# Editing an antibody Fv against the phosphocarrier protein HPr

The target is the phosphocarrier protein HPr from Sporomusaceae.

Target sequence: MELNLEIQNRAGLHARPAAMFSQKSNAFKSNIMIYKDGKSANAKSIISVMGLGVKKGDILLVKIDGSDAAEAGTALQKIVDEKFGEE

Starting Fv, numbered sequentially along each chain: VH: EVQLVQSGAEVKKPGASVKVSCKASGYTFTDYYIHWVRQAPGQGLEWIGGIYPGTQNTKYRQKFQGRVTMTADTSTSTVYMELSSLRSEDTAVYYCARLGGEDDSGYNDNYFGVWGQGTLVTVSS VL: DVQVTQSPSSLSASVGDRVTITCRSSQSLDPEILKWLLSWYLHKPGKAPQLLIYEASNRASGVPDRFSGSGSGTDFTLTISSLQPEDFATYYCMQNLELLVTFGQGTKVEIK

Structure prediction before any mutation:
Amino acid sequence: MELNLEIQNRAGLHARPAAMFSQKSNAFKSNIMIYKDGKSANAKSIISVMGLGVKKGDILLVKIDGSDAAEAGTALQKIVDEKFGEE
Amino acid sequence: EVQLVQSGAEVKKPGASVKVSCKASGYTFTDYYIHWVRQAPGQGLEWIGGIYPGTQNTKYRQKFQGRVTMTADTSTSTVYMELSSLRSEDTAVYYCARLGGEDDSGYNDNYFGVWGQGTLVTVSS
Amino acid sequence: DVQVTQSPSSLSASVGDRVTITCRSSQSLDPEILKWLLSWYLHKPGKAPQLLIYEASNRASGVPDRFSGSGSGTDFTLTISSLQPEDFATYYCMQNLELLVTFGQGTKVEIK
């Protein structure tokens, strides 16, 4: 399963949003990889997510593989659309 | 009001198992991690593991891997922690705790804002 | 595994004293990420732990102004500006990284 997420919160995937993204990803059994500008990260690792340098306005390609991939995609889309409960 | 209410005290013999319950109320049970933390007499707080009730996914401290099982019953909003092959060192007060603050935002911030009252488990021969 | 080391292990103080407890993470991470993962708890015998400080520096609801948290990088501090009789307890810092939870060994604050 693949989806594109447009990051719209001010902090991007840095600090608390990175922690929230990885924590939500860890709720699922699927493998979840995110991609930006030819670089990839394991979505379940805060360190890897931070390492992508994702900022407001960036579009992430997310590849999800596993039995709960659809549920994982929905959950990640939701927290991104809600801007991680931030500005 | 967000609450976690635990089952009563248990007395067990070495080699037995114990199953402690943690009933949640006042929030969307499937949206938050519940973790288990214990304190043995004279010791500090020790993390055991956690469960996400929405997916039943678990993560255990390596020390407990193979002896602990956490489950969630969404119909009763209850998490269970079962610890097997009990030893005297397992005598402790066991707490359940929910990630995040005292709200129902769905956001699992990286702190424990809500705690159960604790369950004393005594392992003696 | 990550180690979270508190200092001191215990201290004796009088009502009105300023108390400082430190917490150091062995985790080599961006300082900004560590502060979002660190919290402080108060624990008294017979009671559940109580959240005092979350995200390194934010007081939890109902926590008196005398409690403050600060720090960056791997070093974090809990300060009690004027110790009160109800503050004699054991204090724990905690780090939650990728659902791996680590408590410091605790700091017991006792009456002098």

All structures and binding effects here are computational predictions, not laboratory measurements.

## The light chain and heavy CDR3

The first mutant changes E to W at position 98 of the light chain, in CDR3. The glutamate lies against target S45 and I46, hydrogen bonding to the serine and to the isoleucine's backbone. This mutant is predicted to bind worse than the start, which remains the running best. Tryptophan reaches target A19, Q23 and I46 but makes neither hydrogen bond, so its nonpolar surface probably fails to repay the lost polar contacts.

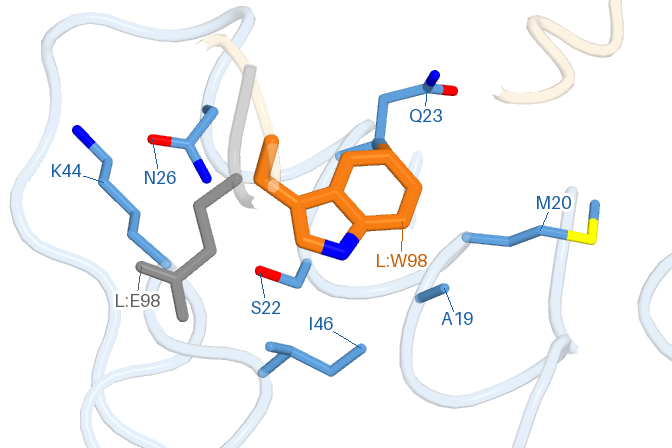
E to W at light position 98 near target A19, Q23 and I46, with the old side chain gray, the new one orange and target residues blue. The close-ups each come from a single predicted structure, whose polar contacts are dashed; only those that persist from model to model count as bonds in the text.

In heavy CDR3, the next edit is N to R at position 110, where the asparagine hydrogen bonds to target Q23. The predicted effect is negative, and the edit is dropped. Arginine rests against target A19 instead. The backbone of heavy D109 picks up a bond to target Q23, while light E98 loses hold of target S45. A long, charged side chain may fit poorly beside that small nonpolar alanine.

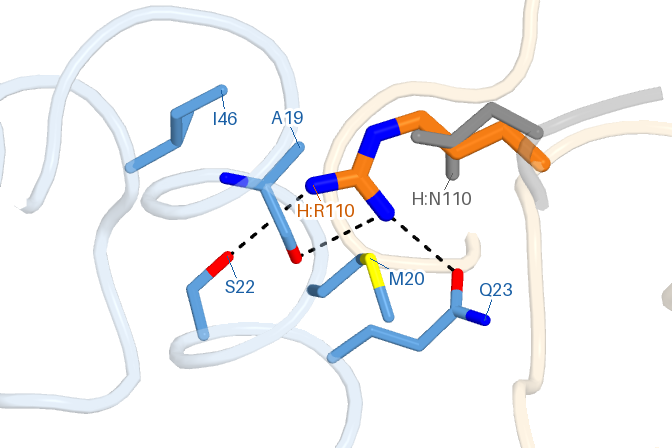
N to R at heavy position 110, with target A19, M20, S22, Q23 and I46.

Next door, D to P at heavy position 109 replaces an aspartate that forms a salt bridge with target R16. Predicted affinity is about the same, so the running best keeps its aspartate. Proline only grazes target Q23, and heavy Y107 loses contact with target G85. The salt bridge apparently contributes little overall, perhaps because pairing the charges only just offsets the cost of removing water from them.

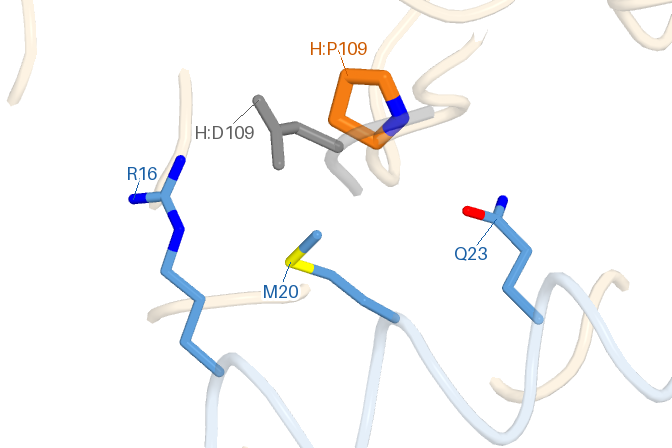
D to P at heavy position 109, with target R16, M20 and Q23.

In light CDR1, L to Y at position 29 alters a residue that leans on target I47. The edit is predicted to be tolerated, with no real gain, and is not carried forward. Tyrosine touches the same isoleucine, which suggests that either side chain supplies enough nonpolar surface.

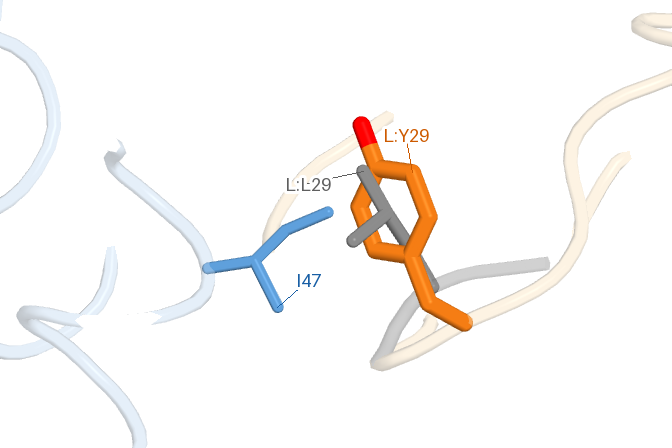
L to Y at light position 29, beside target I47.

The edit L to K at light position 37 falls on a framework leucine with no consistent target contact. The result is a predicted loss, and leucine stays. Lysine brushes target A19 and I46. Farther off, heavy N57 gains contact with target K29, while heavy Y107 separates from target F84 and G85. A charge in this fairly nonpolar spot may unsettle the surrounding loops, though the contacts give no direct explanation.

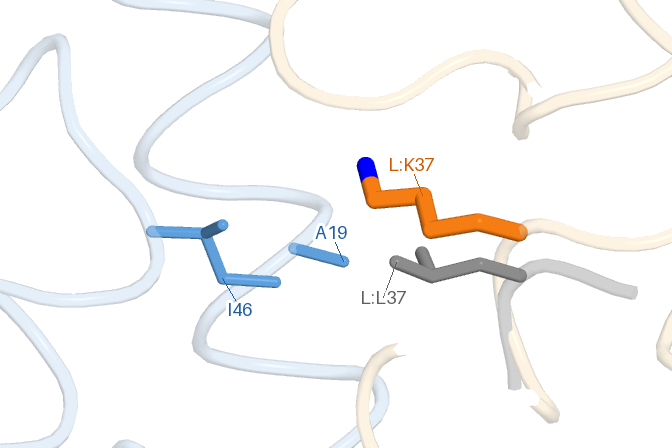
L to K at light position 37, with target A19 and I46.

## Heavy CDR1 and CDR2 around target A27

In heavy CDR1, the edit is Y to W at position 33. The tyrosine sits against target Q23 and A27 and hydrogen bonds to their backbones. This mutant is predicted to bind better and becomes the running best.

Tryptophan keeps only the contact with target A27, but its neighbors change partners. Heavy K59 gains a hydrogen bond to target N26 and heavy N57 meets target K29, while heavy Y52 loses its bond to target K24 and heavy Y107 leaves target F84. The broader ring may seat heavy CDR2 more favorably at the end of this target helix, although such mixed changes leave the cause uncertain.

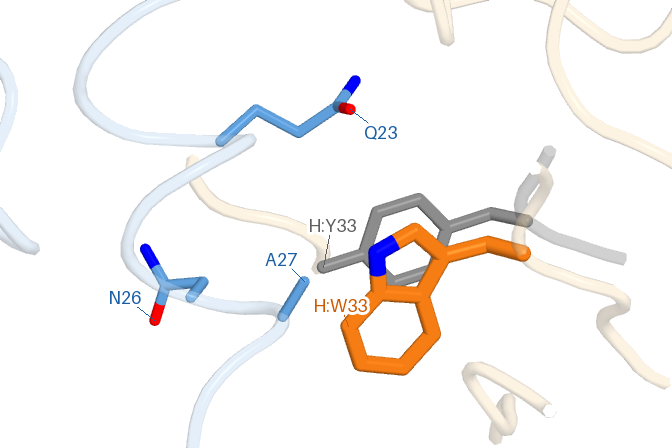
Y to W at heavy position 33, with target Q23, N26 and A27.

With heavy W33 in place, Q to G at heavy position 56 removes a CDR2 side chain that has only glancing contact with target K29. The predicted effect is neutral, and the running best is unchanged. Glycine is just as marginal a neighbor to that lysine, so the glutamine side chain probably does little here.

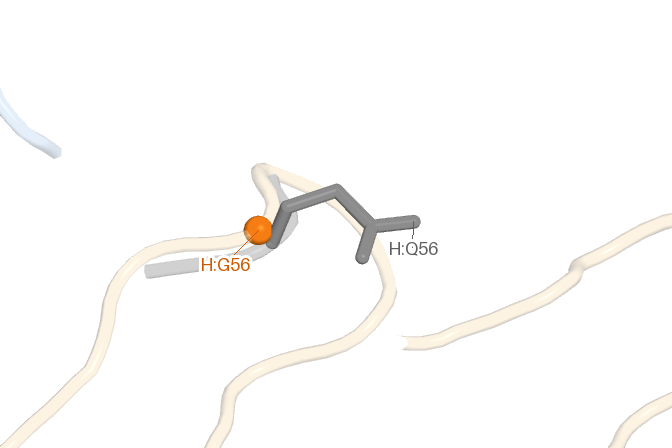
Q to G at heavy position 56, with no target residue close enough to be drawn.

The adjacent edit is N to Y at heavy position 57. This asparagine hydrogen bonds to the backbone of target N26 and touches target A27 and K29. Predicted affinity decreases sharply, so asparagine is retained. Tyrosine spreads across target N26, A27, F28 and K29, and heavy Y107 adds contacts with target I79 and F84, yet the backbone bond disappears. The likely lesson is that a short amide can meet this backbone in a geometry that a bulky ring cannot reproduce.

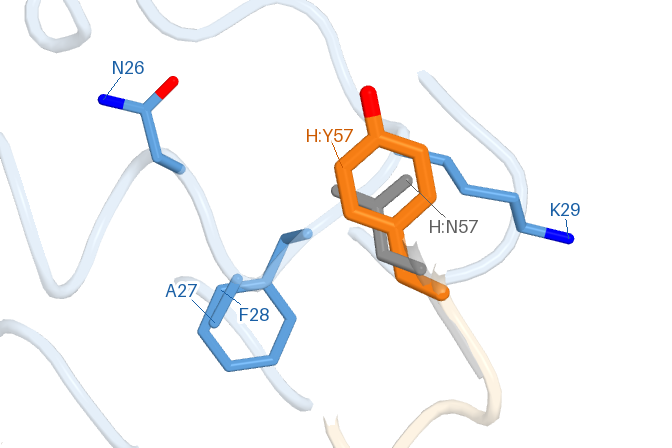
N to Y at heavy position 57, with target N26, A27, F28 and K29.

## Light-chain contacts and the heavy CDR2 and CDR3 loops

Back in light CDR3, the edit is E to L at position 98. In the running best, the glutamate contacts target S45 and I46 and bonds to the latter's backbone. This edit is predicted to be damaging and is set aside. Leucine touches the same residues plus target S22, and heavy Y107 regains target F84. Like tryptophan, however, leucine loses the backbone hydrogen bond, which points to that bond as the glutamate's useful contribution.

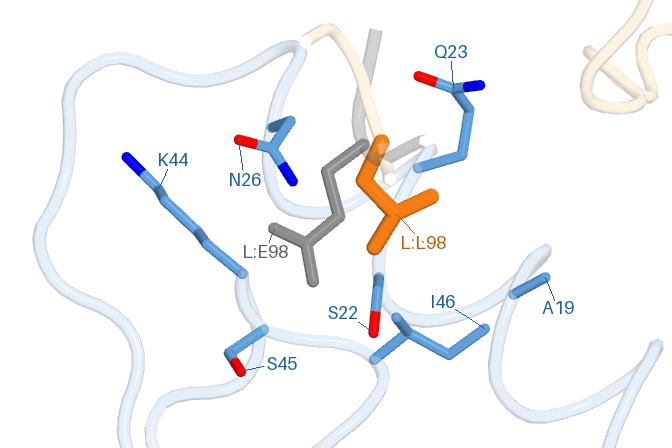
E to L at light position 98, near target S22, S45 and I46.

The next mutant combines T to W at heavy position 55, N to H at heavy position 110 and E to W at light position 55. In the running best, heavy T55 bonds to the backbone of target A27 and touches target F28, heavy N110 bonds to target Q23, and light E55 forms a salt bridge with target R16. The combination is predicted to bind far worse, and none of it is kept. The complex cannot be modelled reliably, so the new contacts are unknown. Large rings replacing smaller polar groups could crowd the interface, but no single edit can be blamed.

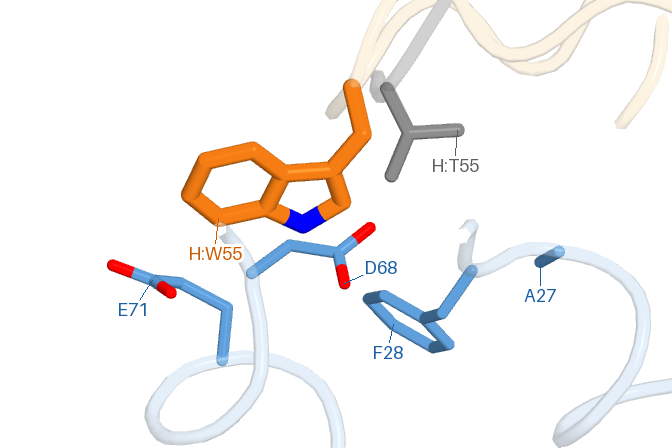
T to W at heavy position 55, with target A27, F28, D68 and E71.

Another mutant edits only the heavy chain: Y to T at position 52, N to F at position 57 and N to S at position 108. Beforehand, heavy Y52 rests on target A27, heavy N57 bonds to the backbone of target N26, and the backbone of heavy N108 bonds to target Q23. A large predicted loss follows, leaving the running best as it was.

The threonine scarcely reaches target A27, the serine only skims target Q23, and light E98 slips off target S45. Phenylalanine covers target A27, F28 and K29 without a hydrogen bond. That echoes tyrosine at heavy position 57, though the accompanying edits could also contribute.

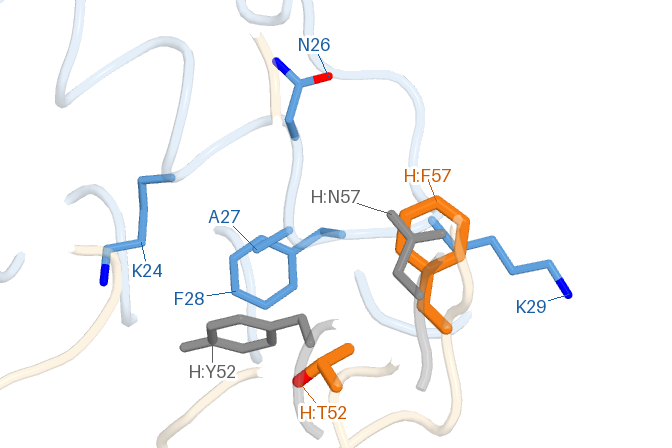
N to F at heavy position 57 and Y to T at heavy position 52, with target K24 and N26 through K29.

A further combination joins T to S at heavy position 55, Q to G at heavy position 56 and W to L at light position 36. The threonine bonds to the backbone of target A27 and touches target F28, the glutamine grazes target K29, and the framework tryptophan lies against target R16. Predicted affinity increases, and all three edits enter the running best.

Each smaller residue preserves those contacts. Heavy N57 now also lies against target F28, while heavy N110 loses its hydrogen bond to target Q23. Less bulk may let heavy CDR2 settle closer, but the credit cannot be assigned. The glycine edit alone is predicted to be neutral, and the others are not tested separately.

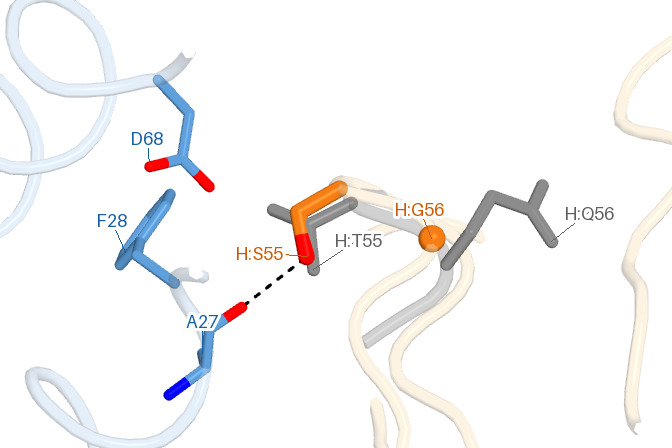
T to S at heavy position 55 and Q to G at heavy position 56, with target A27, F28 and D68.

On this background comes N to W at heavy position 57. The asparagine now bonds to the backbones of target N26 and F28 and contacts target A27 through K29. The mutant is predicted to bind worse and is discarded. Tryptophan covers the same stretch but gives up the hydrogen bonds. Every aromatic tried here loses backbone bonding, which supports the inference that this site favors the amide.

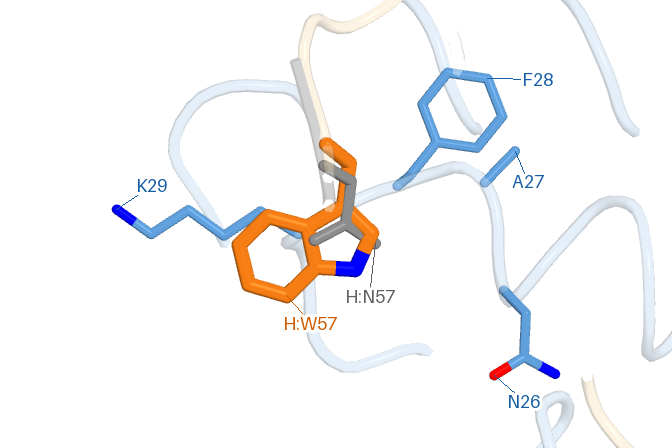
N to W at heavy position 57, with target N26, A27, F28 and K29.

## Heavy CDR3 along the target helix

The edit N to F at heavy position 110 replaces an asparagine that by now makes only faint contact with target Q23. The predicted effect is positive, making this the running best. Phenylalanine lies against target A19 and Q23, and the backbone bond to that glutamine passes from heavy N108 to heavy D109. Arginine also reaches target A19 and brings the heavy D109 bond, yet gives a predicted loss, so the uncharged, nonpolar ring probably makes the difference. The backgrounds differ, though: the arginine edit removes a hydrogen bond that is already absent here.

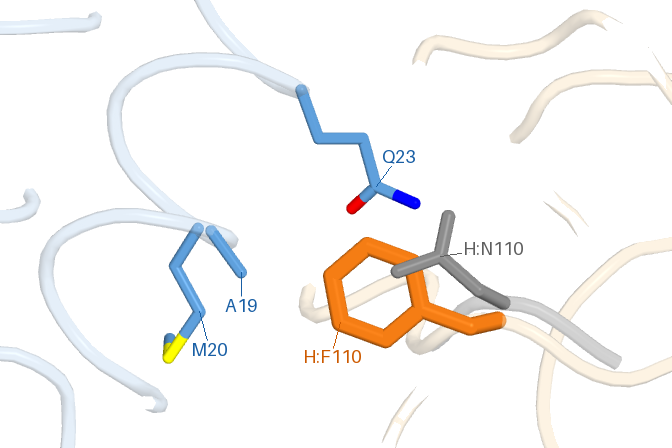
N to F at heavy position 110, with target A19, M20 and Q23.

Nearby, N to F at heavy position 108 also replaces an asparagine that now hardly meets target Q23. Predicted affinity decreases, and the edit is not kept. The ring contacts target M20, K24 and I79, while heavy Y107 loses its bond to the backbone of target G85. Accommodating the ring may distort the loop. The lost bond alone is an incomplete explanation, since the proline mutant at heavy position 109 loses it with no predicted penalty.

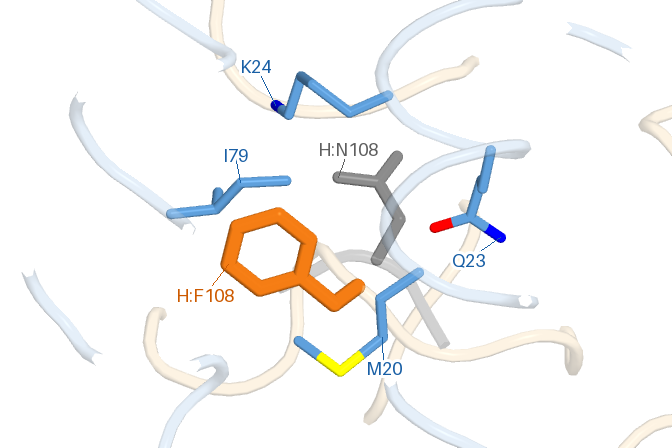
N to F at heavy position 108, with target M20, Q23, K24 and I79.

## The interface as a whole

The overall best design carries heavy W33, S55, G56 and F110 together with light L36. It is predicted to bind far better than the start, and its interface is modelled with confidence.

Its sequence: VH: EVQLVQSGAEVKKPGASVKVSCKASGYTFTDYWIHWVRQAPGQGLEWIGGIYPGSGNTKYRQKFQGRVTMTADTSTSTVYMELSSLRSEDTAVYYCARLGGEDDSGYNDFYFGVWGQGTLVTVSS VL: DVQVTQSPSSLSASVGDRVTITCRSSQSLDPEILKLLLSWYLHKPGKAPQLLIYEASNRASGVPDRFSGSGSGTDFTLTISSLQPEDFATYYCMQNLELLVTFGQGTKVEIK

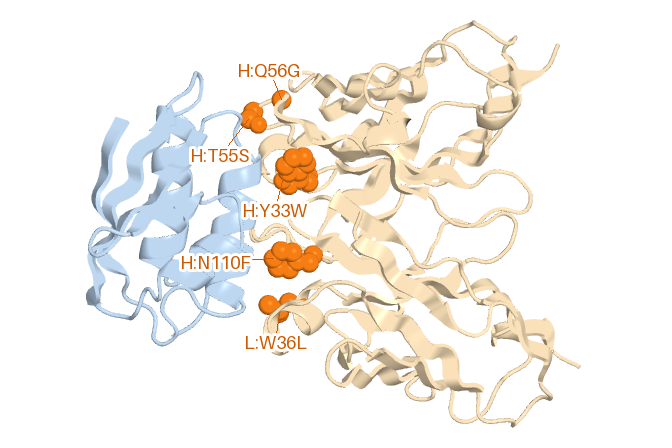
The whole final complex, with the target pale blue, the binder pale orange and side chains that differ from the start as orange spheres.

Against the target helix bearing A19, Q23 and A27, the predictions favor largely nonpolar rings at particular sites: tryptophan at heavy position 33 and phenylalanine at heavy position 110. Where the target offers its backbone, they favor hydrogen-bonding side chains, notably heavy N57 for target N26 and F28, and light E98 for target I46. The smaller heavy S55, heavy G56 and light L36 are favored as a group, with the serine bonding to the backbone of target A27.

Heavy K59 on target N26, heavy Y107 on target M20, E82 and G85, and light I33 on target A15 and I46 also support the modelled interface, though they are never varied. Light E55 and heavy D109 pair with target R16, but the aspartate appears replaceable, and light position 29 accepts leucine or tyrosine.

The predictions argue against aromatics at heavy positions 57 and 108, hydrophobic replacements for light E98, and positive charge at heavy position 110 or light position 37. Above all, they disfavor covering more of this target at the expense of the backbone bonds made by heavy N57 and light E98.